# Substitutions in a minibinder against Nocardia EspC

The target is the excreted virulence factor EspC from Nocardia.

Target sequence: MSELEVDTEALRKAAGKGADISDAVDSRESRFVEILSRLWSPAVSGSDQYRQDFEHGIGGQPGFRVGSEAVKEGMGVQKQYTSDVSQAQRDFANQLEVAEEASRRSFE

Starting binder: MSLRSMIRALERMKKLLEEFLEDVEEDERKNKGKPSNRSFYKKIIKGLKIIIKPVERLKEKLEEELRRRRRDRDDDDD

Every structure and outcome here is a computational prediction, and none has been tested at the bench.

## M1→R

The M1→R mutant is expected to bind about as well as the starting design. Neither methionine nor arginine keeps a lasting hold on the target from the binder's N-terminal loop, so the added charge probably has little to act on. Binder M13 picks up target L36 without apparent benefit, and the starting sequence remains the working design.

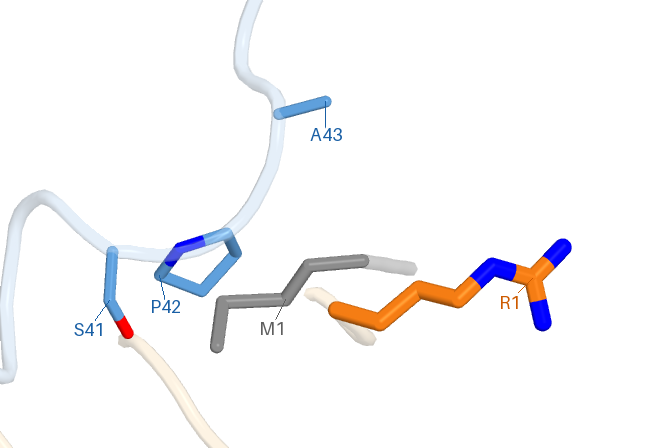
M1→R near target S41, P42 and A43, with the old side chain in gray, the new one in orange and target residues in blue. These views use one predicted model apiece and draw its polar contacts as dashes; the text counts only contacts that most of the models share.

## E65→D

E65→D is predicted to stabilize the complex, and it enters the working design. In the binder's second helix, glutamate only grazes target Y50, whereas aspartate packs against it and forms a hydrogen bond. The charge is unchanged, so the gain probably comes from geometry: a side chain shorter by one methylene seems to place the carboxylate better for the tyrosine.

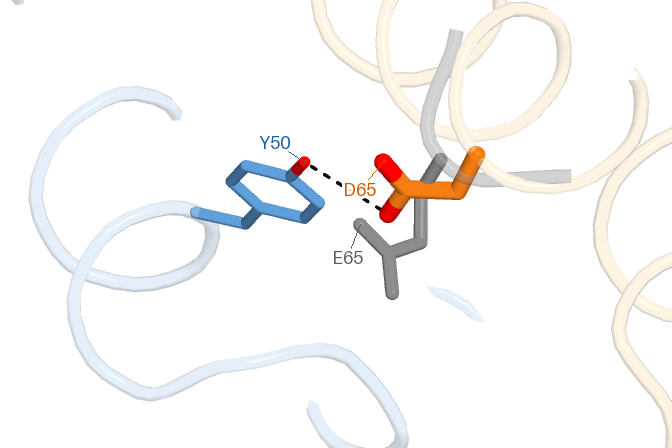
E65→D beside target Y50.

## S36→I

With S36→I, the design is expected to be a weaker binder, so serine stays. Isoleucine in the binder's connecting loop turns a glancing contact with target Y81 into real packing. However, binder F40 loses Y81 and binder L58 loses target A43. In this setting, the new contact may cost more than it brings.

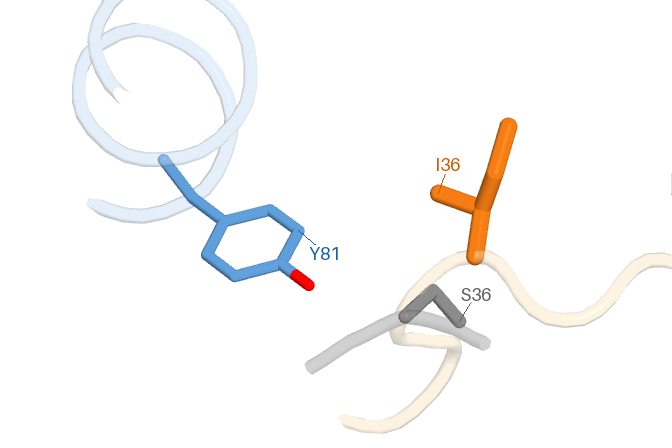
S36→I beside target Y81.

## A9→Y and V55→Y

Together, A9→Y and V55→Y are predicted to destabilize the complex severely, and both are dropped. In the first helix, binder position 9 trades target P42 for L39. In the second, position 55 keeps target F54 but trades L39 for F64.

Binder M1, L16 and P54 also lose their contacts with target P42, I35 and F64, respectively. Bulky rings in place of small side chains may be wedging the helices off the surface, though neither substitution can be blamed individually.

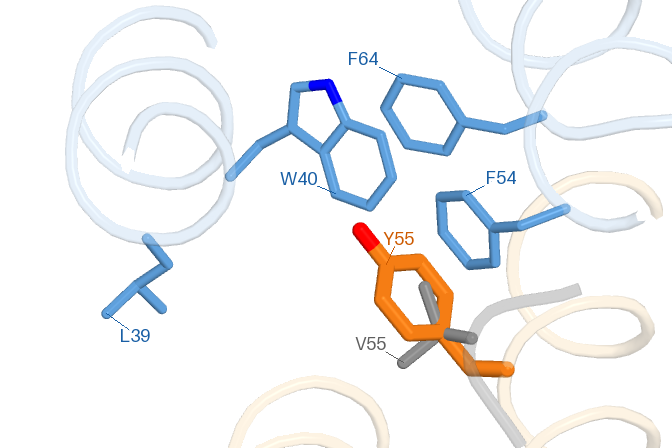
V55→Y among target L39, W40, F54 and F64.

## D23→E and F40→L

The mutant carrying D23→E and F40→L is expected to be a much weaker binder and is set aside. Either acid at binder position 23 forms a salt bridge with target R31. At the start of the second helix, F40 spans target G74, V77, Q78 and Y81, while leucine reaches only V77 and Q78. Binder P54 also loses target F54, and binder M6 gains target G46. Reduced packing could contribute, but this pair does not separate the two effects.

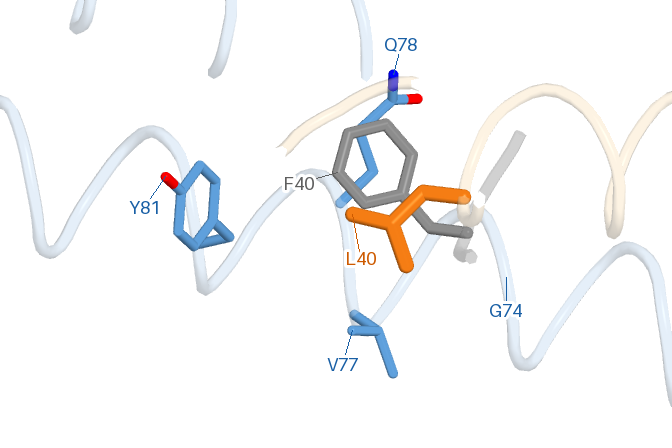
F40→L with target G74, V77, Q78 and Y81.

## N37→M

N37→M is predicted to destabilize the complex greatly, so the working design keeps asparagine. This binder loop residue rests on target Y81, and the longer methionine moves to Q78 and T82 instead. Meanwhile, binder K43 loses its salt bridge to target E73 and its packing on E73 and G74. The damage may come from a shift that spreads from the loop into the second helix.

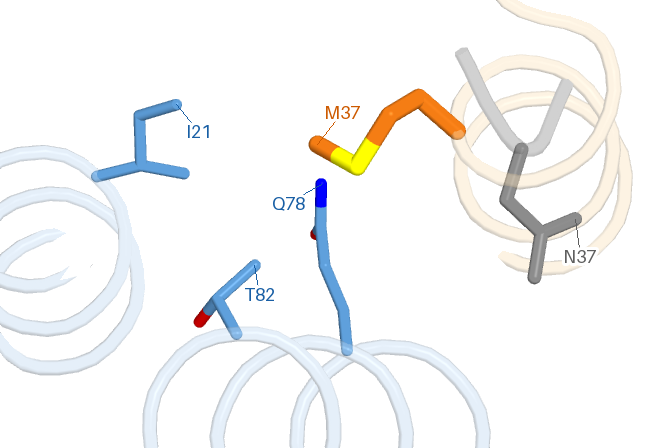
N37→M with target I21, Q78 and T82, the old binder superimposed on the new pose.

## K43→N

K43→N is expected to give a weaker binder and is not kept. Lysine in the second helix lies along target A70, E73 and G74 and pairs its charge with E73. The short, neutral asparagine merely brushes A70, V71 and G74, and binder D65 also stops packing against target Y50. Losing both reach and charge is the likely explanation.

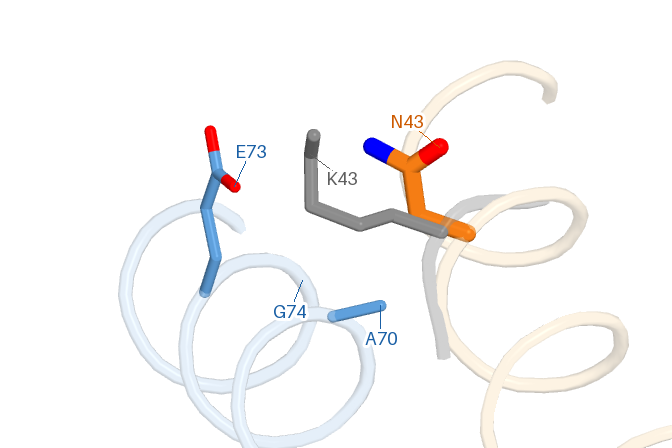
K43→N opposite target A70, E73 and G74.

## M6→Q and K61→Q

The combination of M6→Q and K61→Q is predicted to stabilize the complex, and both carry forward. Early in the first helix, methionine's packing on target P42 and S45 gives way to a hydrogen bond from glutamine to S45. At binder position 61, glutamine sits against target Y50 just as lysine does. An amide suits a serine partner, making the new bond a plausible contributor, but either substitution could be responsible.

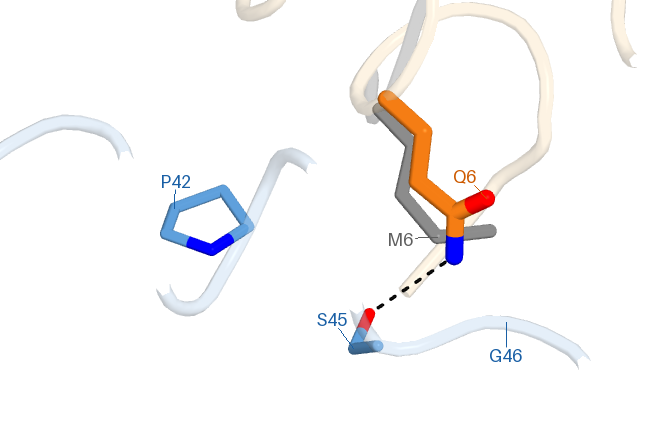
M6→Q near target P42, S45 and G46.

## Y41→S

The Y41→S mutant is expected to be a weaker binder, and tyrosine is retained. From the second helix, tyrosine hydrogen bonds to target Q78. Serine also has a hydroxyl, but is apparently too short to deliver it to the target. Binder F40 and K43 lose target G74 and A70, respectively, and a new hydrogen bond from binder R57 to the backbone of target D53 does not seem to compensate.

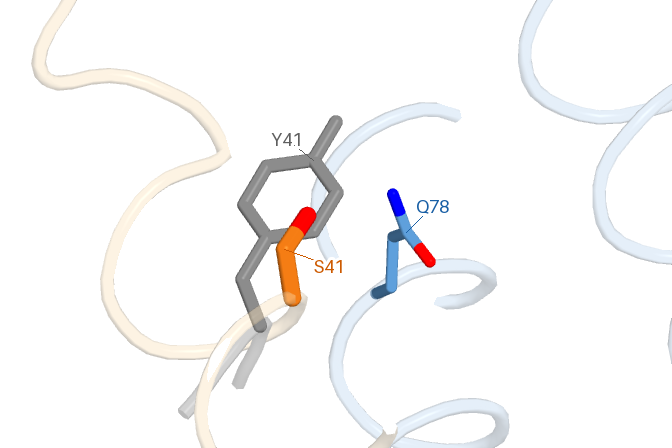
Y41→S beside target Q78.

## F40→L and D65→E

Pairing F40→L with D65→E is predicted to destabilize the complex, leaving the working design unchanged. Leucine again holds target V77 and Q78 while giving up G74 and Y81, and binder K43 loses target A70. Glutamate at binder position 65 forfeits the hydrogen bond and close packing with target Y50. That reverses an earlier favorable substitution, so the decline need not come from leucine.

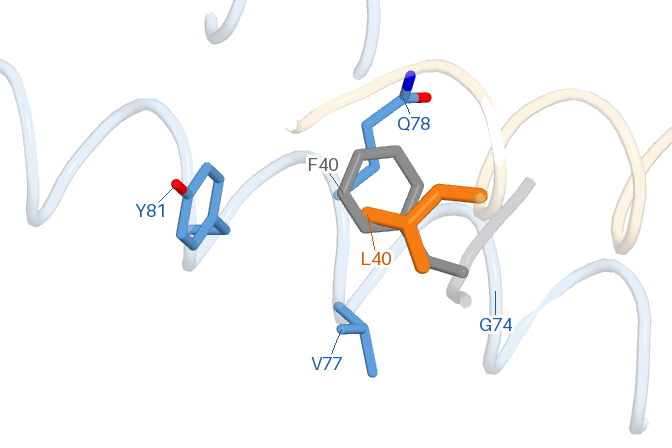
F40→L facing target G74, V77, Q78 and Y81.

## I50→S

I50→S is predicted to leave the stability of the complex about the same and is not adopted. Isoleucine in the second helix touches target P62 and G67, while serine keeps only P62. Elsewhere, binder A9 gains target P42. Tolerance of such a small, polar replacement suggests that this position bears little of the load.

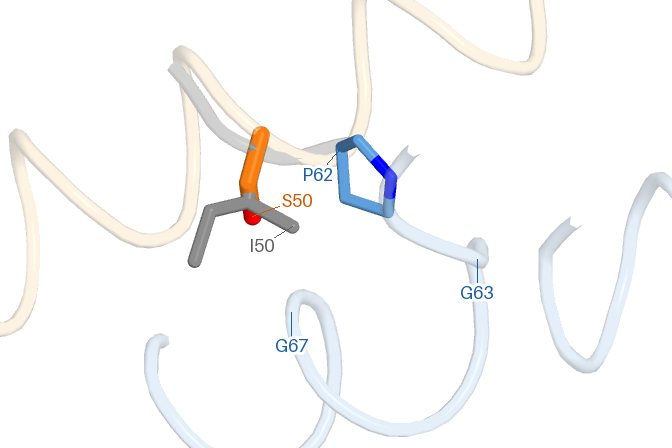
I50→S near target P62, G63 and G67.

## S36→I and P54→A

With S36→I and P54→A, the mutant is expected to be a stronger binder, and it becomes the working design. Isoleucine lightly touches target Y81, where serine now has no lasting contact. Alanine keeps proline's packing on target F54 but loses F64. Binder Q6 moves its hydrogen bond from target S45 to the backbone of P42, binder A9 and D27 gain packing on target P42 and R28, and binder L16 leaves target I35.

S36→I alone was unfavorable earlier, which points toward P54→A, although the background has changed too. Proline lacks the backbone NH that a helix uses for hydrogen bonding, so alanine may let the second helix settle better.

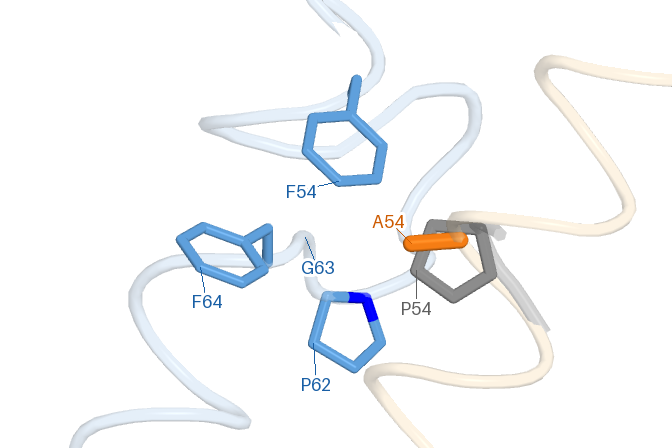
P54→A among target F54, P62, G63 and F64.

## M13→V

The M13→V mutant is expected to be neither a stronger nor a weaker binder, and methionine stays. In the first helix, valine retains target R38 and L39 but falls short of I35. Binder L16 takes up I35, perhaps covering the gap, while binder D27 stops packing on target R28.

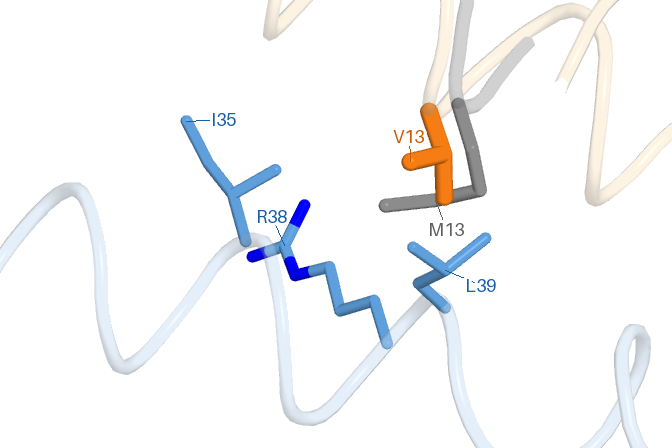
M13→V against target I35, R38 and L39.

## V24→N and N37→M

V24→N with N37→M makes little difference to predicted stability, and neither is carried forward. Binder position 24 only skims target R28 with either residue. Methionine 37 now keeps target Y81 and adds T82. Binder Y41 gains packing on target Q78, while binder D27 and F40 lose theirs on target R28 and G74.

Unlike in the earlier N37→M mutant, the binder's K43 salt bridge survives, which may explain the milder result.

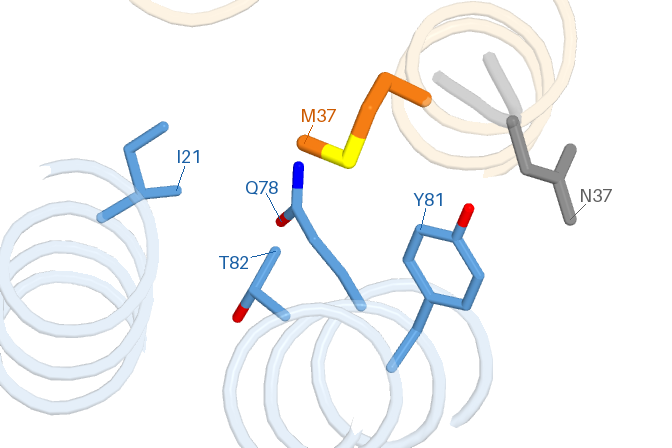
N37→M with target I21, Q78, Y81 and T82.

## F20→W and I36→F

Combining F20→W and I36→F is expected to give a weaker binder, so both are discarded. In the first helix, F20 nestles among target R28, R31, F32, I35 and M75. Tryptophan loses the hydrophobic F32 and M75, suggesting that its larger ring fits less deeply. Phenylalanine 36 does settle on target Y81.

The binder also loses D23's salt bridge to target R31, D27's packing on R28 and Q6's hydrogen bond to P42. A poor tryptophan fit is plausible, but is not tested alone.

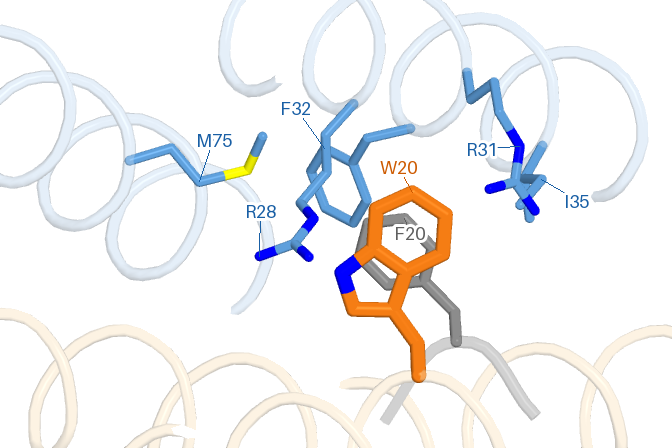
F20→W among target R28, R31, F32, I35 and M75.

## D23→E

On its own, D23→E is predicted to have essentially no effect on the complex, and aspartate remains. Both acids reach from the first helix to form a salt bridge with target R31. A flexible arginine can presumably absorb a difference in length that the more rigid target Y50 cannot at binder position 65.

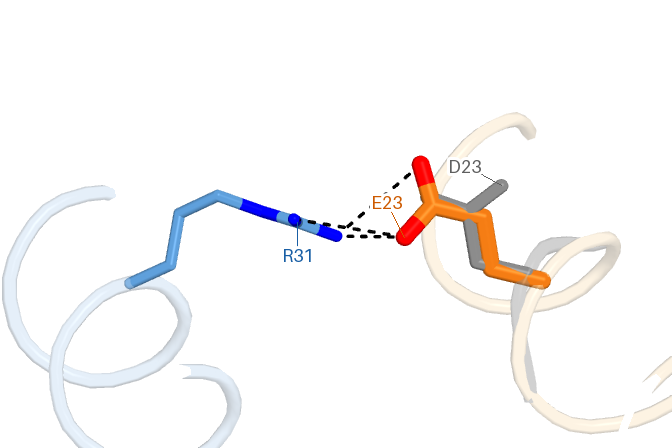
D23→E beside target R31.

## K43→R and L48→K

K43→R plus L48→K is predicted to destabilize the complex, and the pair is left behind. Arginine preserves the salt bridge to target E73, though its packing shifts from A70 and E73 to G74. Further along the second helix, leucine touches target F32 and V71, whereas lysine keeps only V71.

Contacts also rearrange along the first helix, where binder Q6 and L10 leave target P42 and Q6 bonds to the backbone of S45. Placing a charge against a hydrophobic patch is the likelier cost, although the substitutions are not separated.

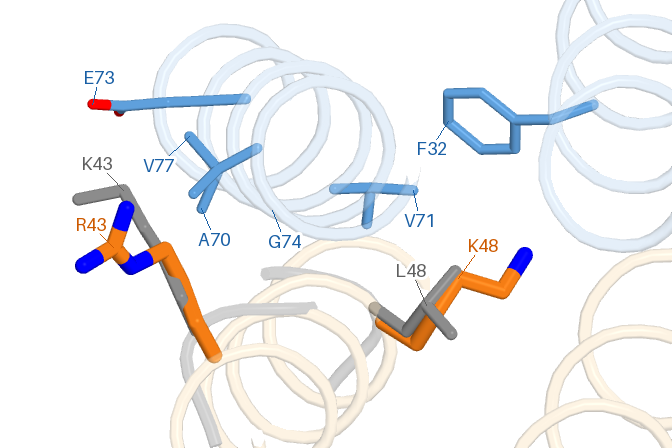
K43→R and L48→K with target F32, A70, V71, E73, G74 and V77.

## F40→L

As a single substitution, F40→L is expected to give a stronger binder, and it is kept. Leucine holds target V77 and Q78 and gives up G74. Binder N31 and K34 newly reach target I21. Binder D23 exchanges its salt bridge with target R31 for packing on R28, which binder D27 loses.

In both earlier F40→L mutants, leucine came with another substitution and replaced a phenylalanine that touched target Y81. Here that contact is already absent, so leucine may sacrifice less while letting the loop region approach I21.

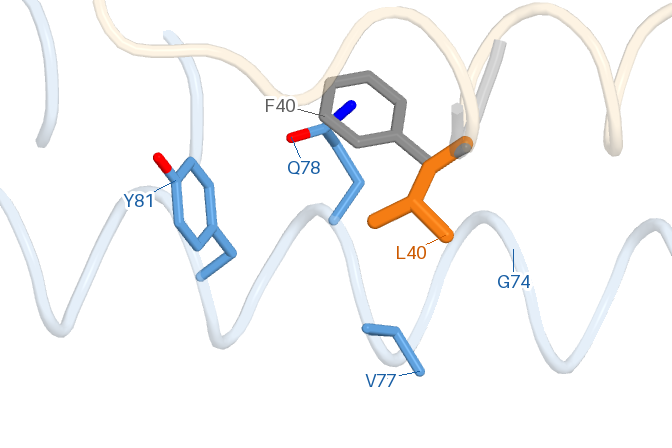
F40→L alongside target G74, V77, Q78 and Y81.

## The final design

The best design carries M6→Q, S36→I, F40→L, P54→A, K61→Q and E65→D. It is expected to be a much stronger binder than the starting design, and its interface is predicted with confidence.

Final sequence: MSLRSQIRALERMKKLLEEFLEDVEEDERKNKGKPINRSLYKKIIKGLKIIIKAVERLKEQLEEDLRRRRRDRDDDDD

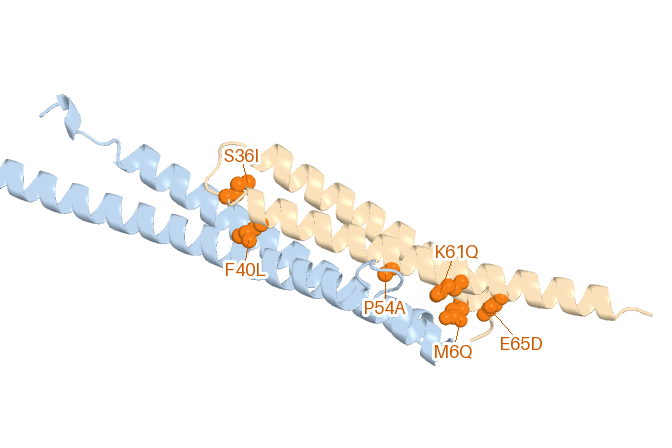
The whole final complex, with the target in pale blue, the binder in pale orange and the substituted side chains as orange spheres.

## What EspC wants from a binder

The predictions favor a hydrophobic core of well-fitted side chains. Binder F20, L48 and I51 gather around target F32, binder I44 covers target G74 and M75, and binder A54, V55 and L58 meet target F54. Alanine appears preferable to proline at binder position 54, though it arrives together with I36.

Around that core, the predictions favor polar residues of suitable reach: a short acid at binder position 65 for target Y50, a long cation at 43 for target E73, and tyrosine over serine at 41 near target Q78. Glutamines at binder positions 6 and 61 are favored as a pair, and end up hydrogen bonded to the target's P42 backbone and to D53. Binder positions 1, 13, 23 and 50 tolerate the replacements tried.

The predictions argue against tyrosines at binder positions 9 and 55, tryptophan at 20 and lysine at 48, although each warning comes from a double mutant. Around the connecting loop, substitutions at binder positions 36, 37 and 40 fare differently depending on the rest of the sequence, so they are worth rechecking whenever the design changes.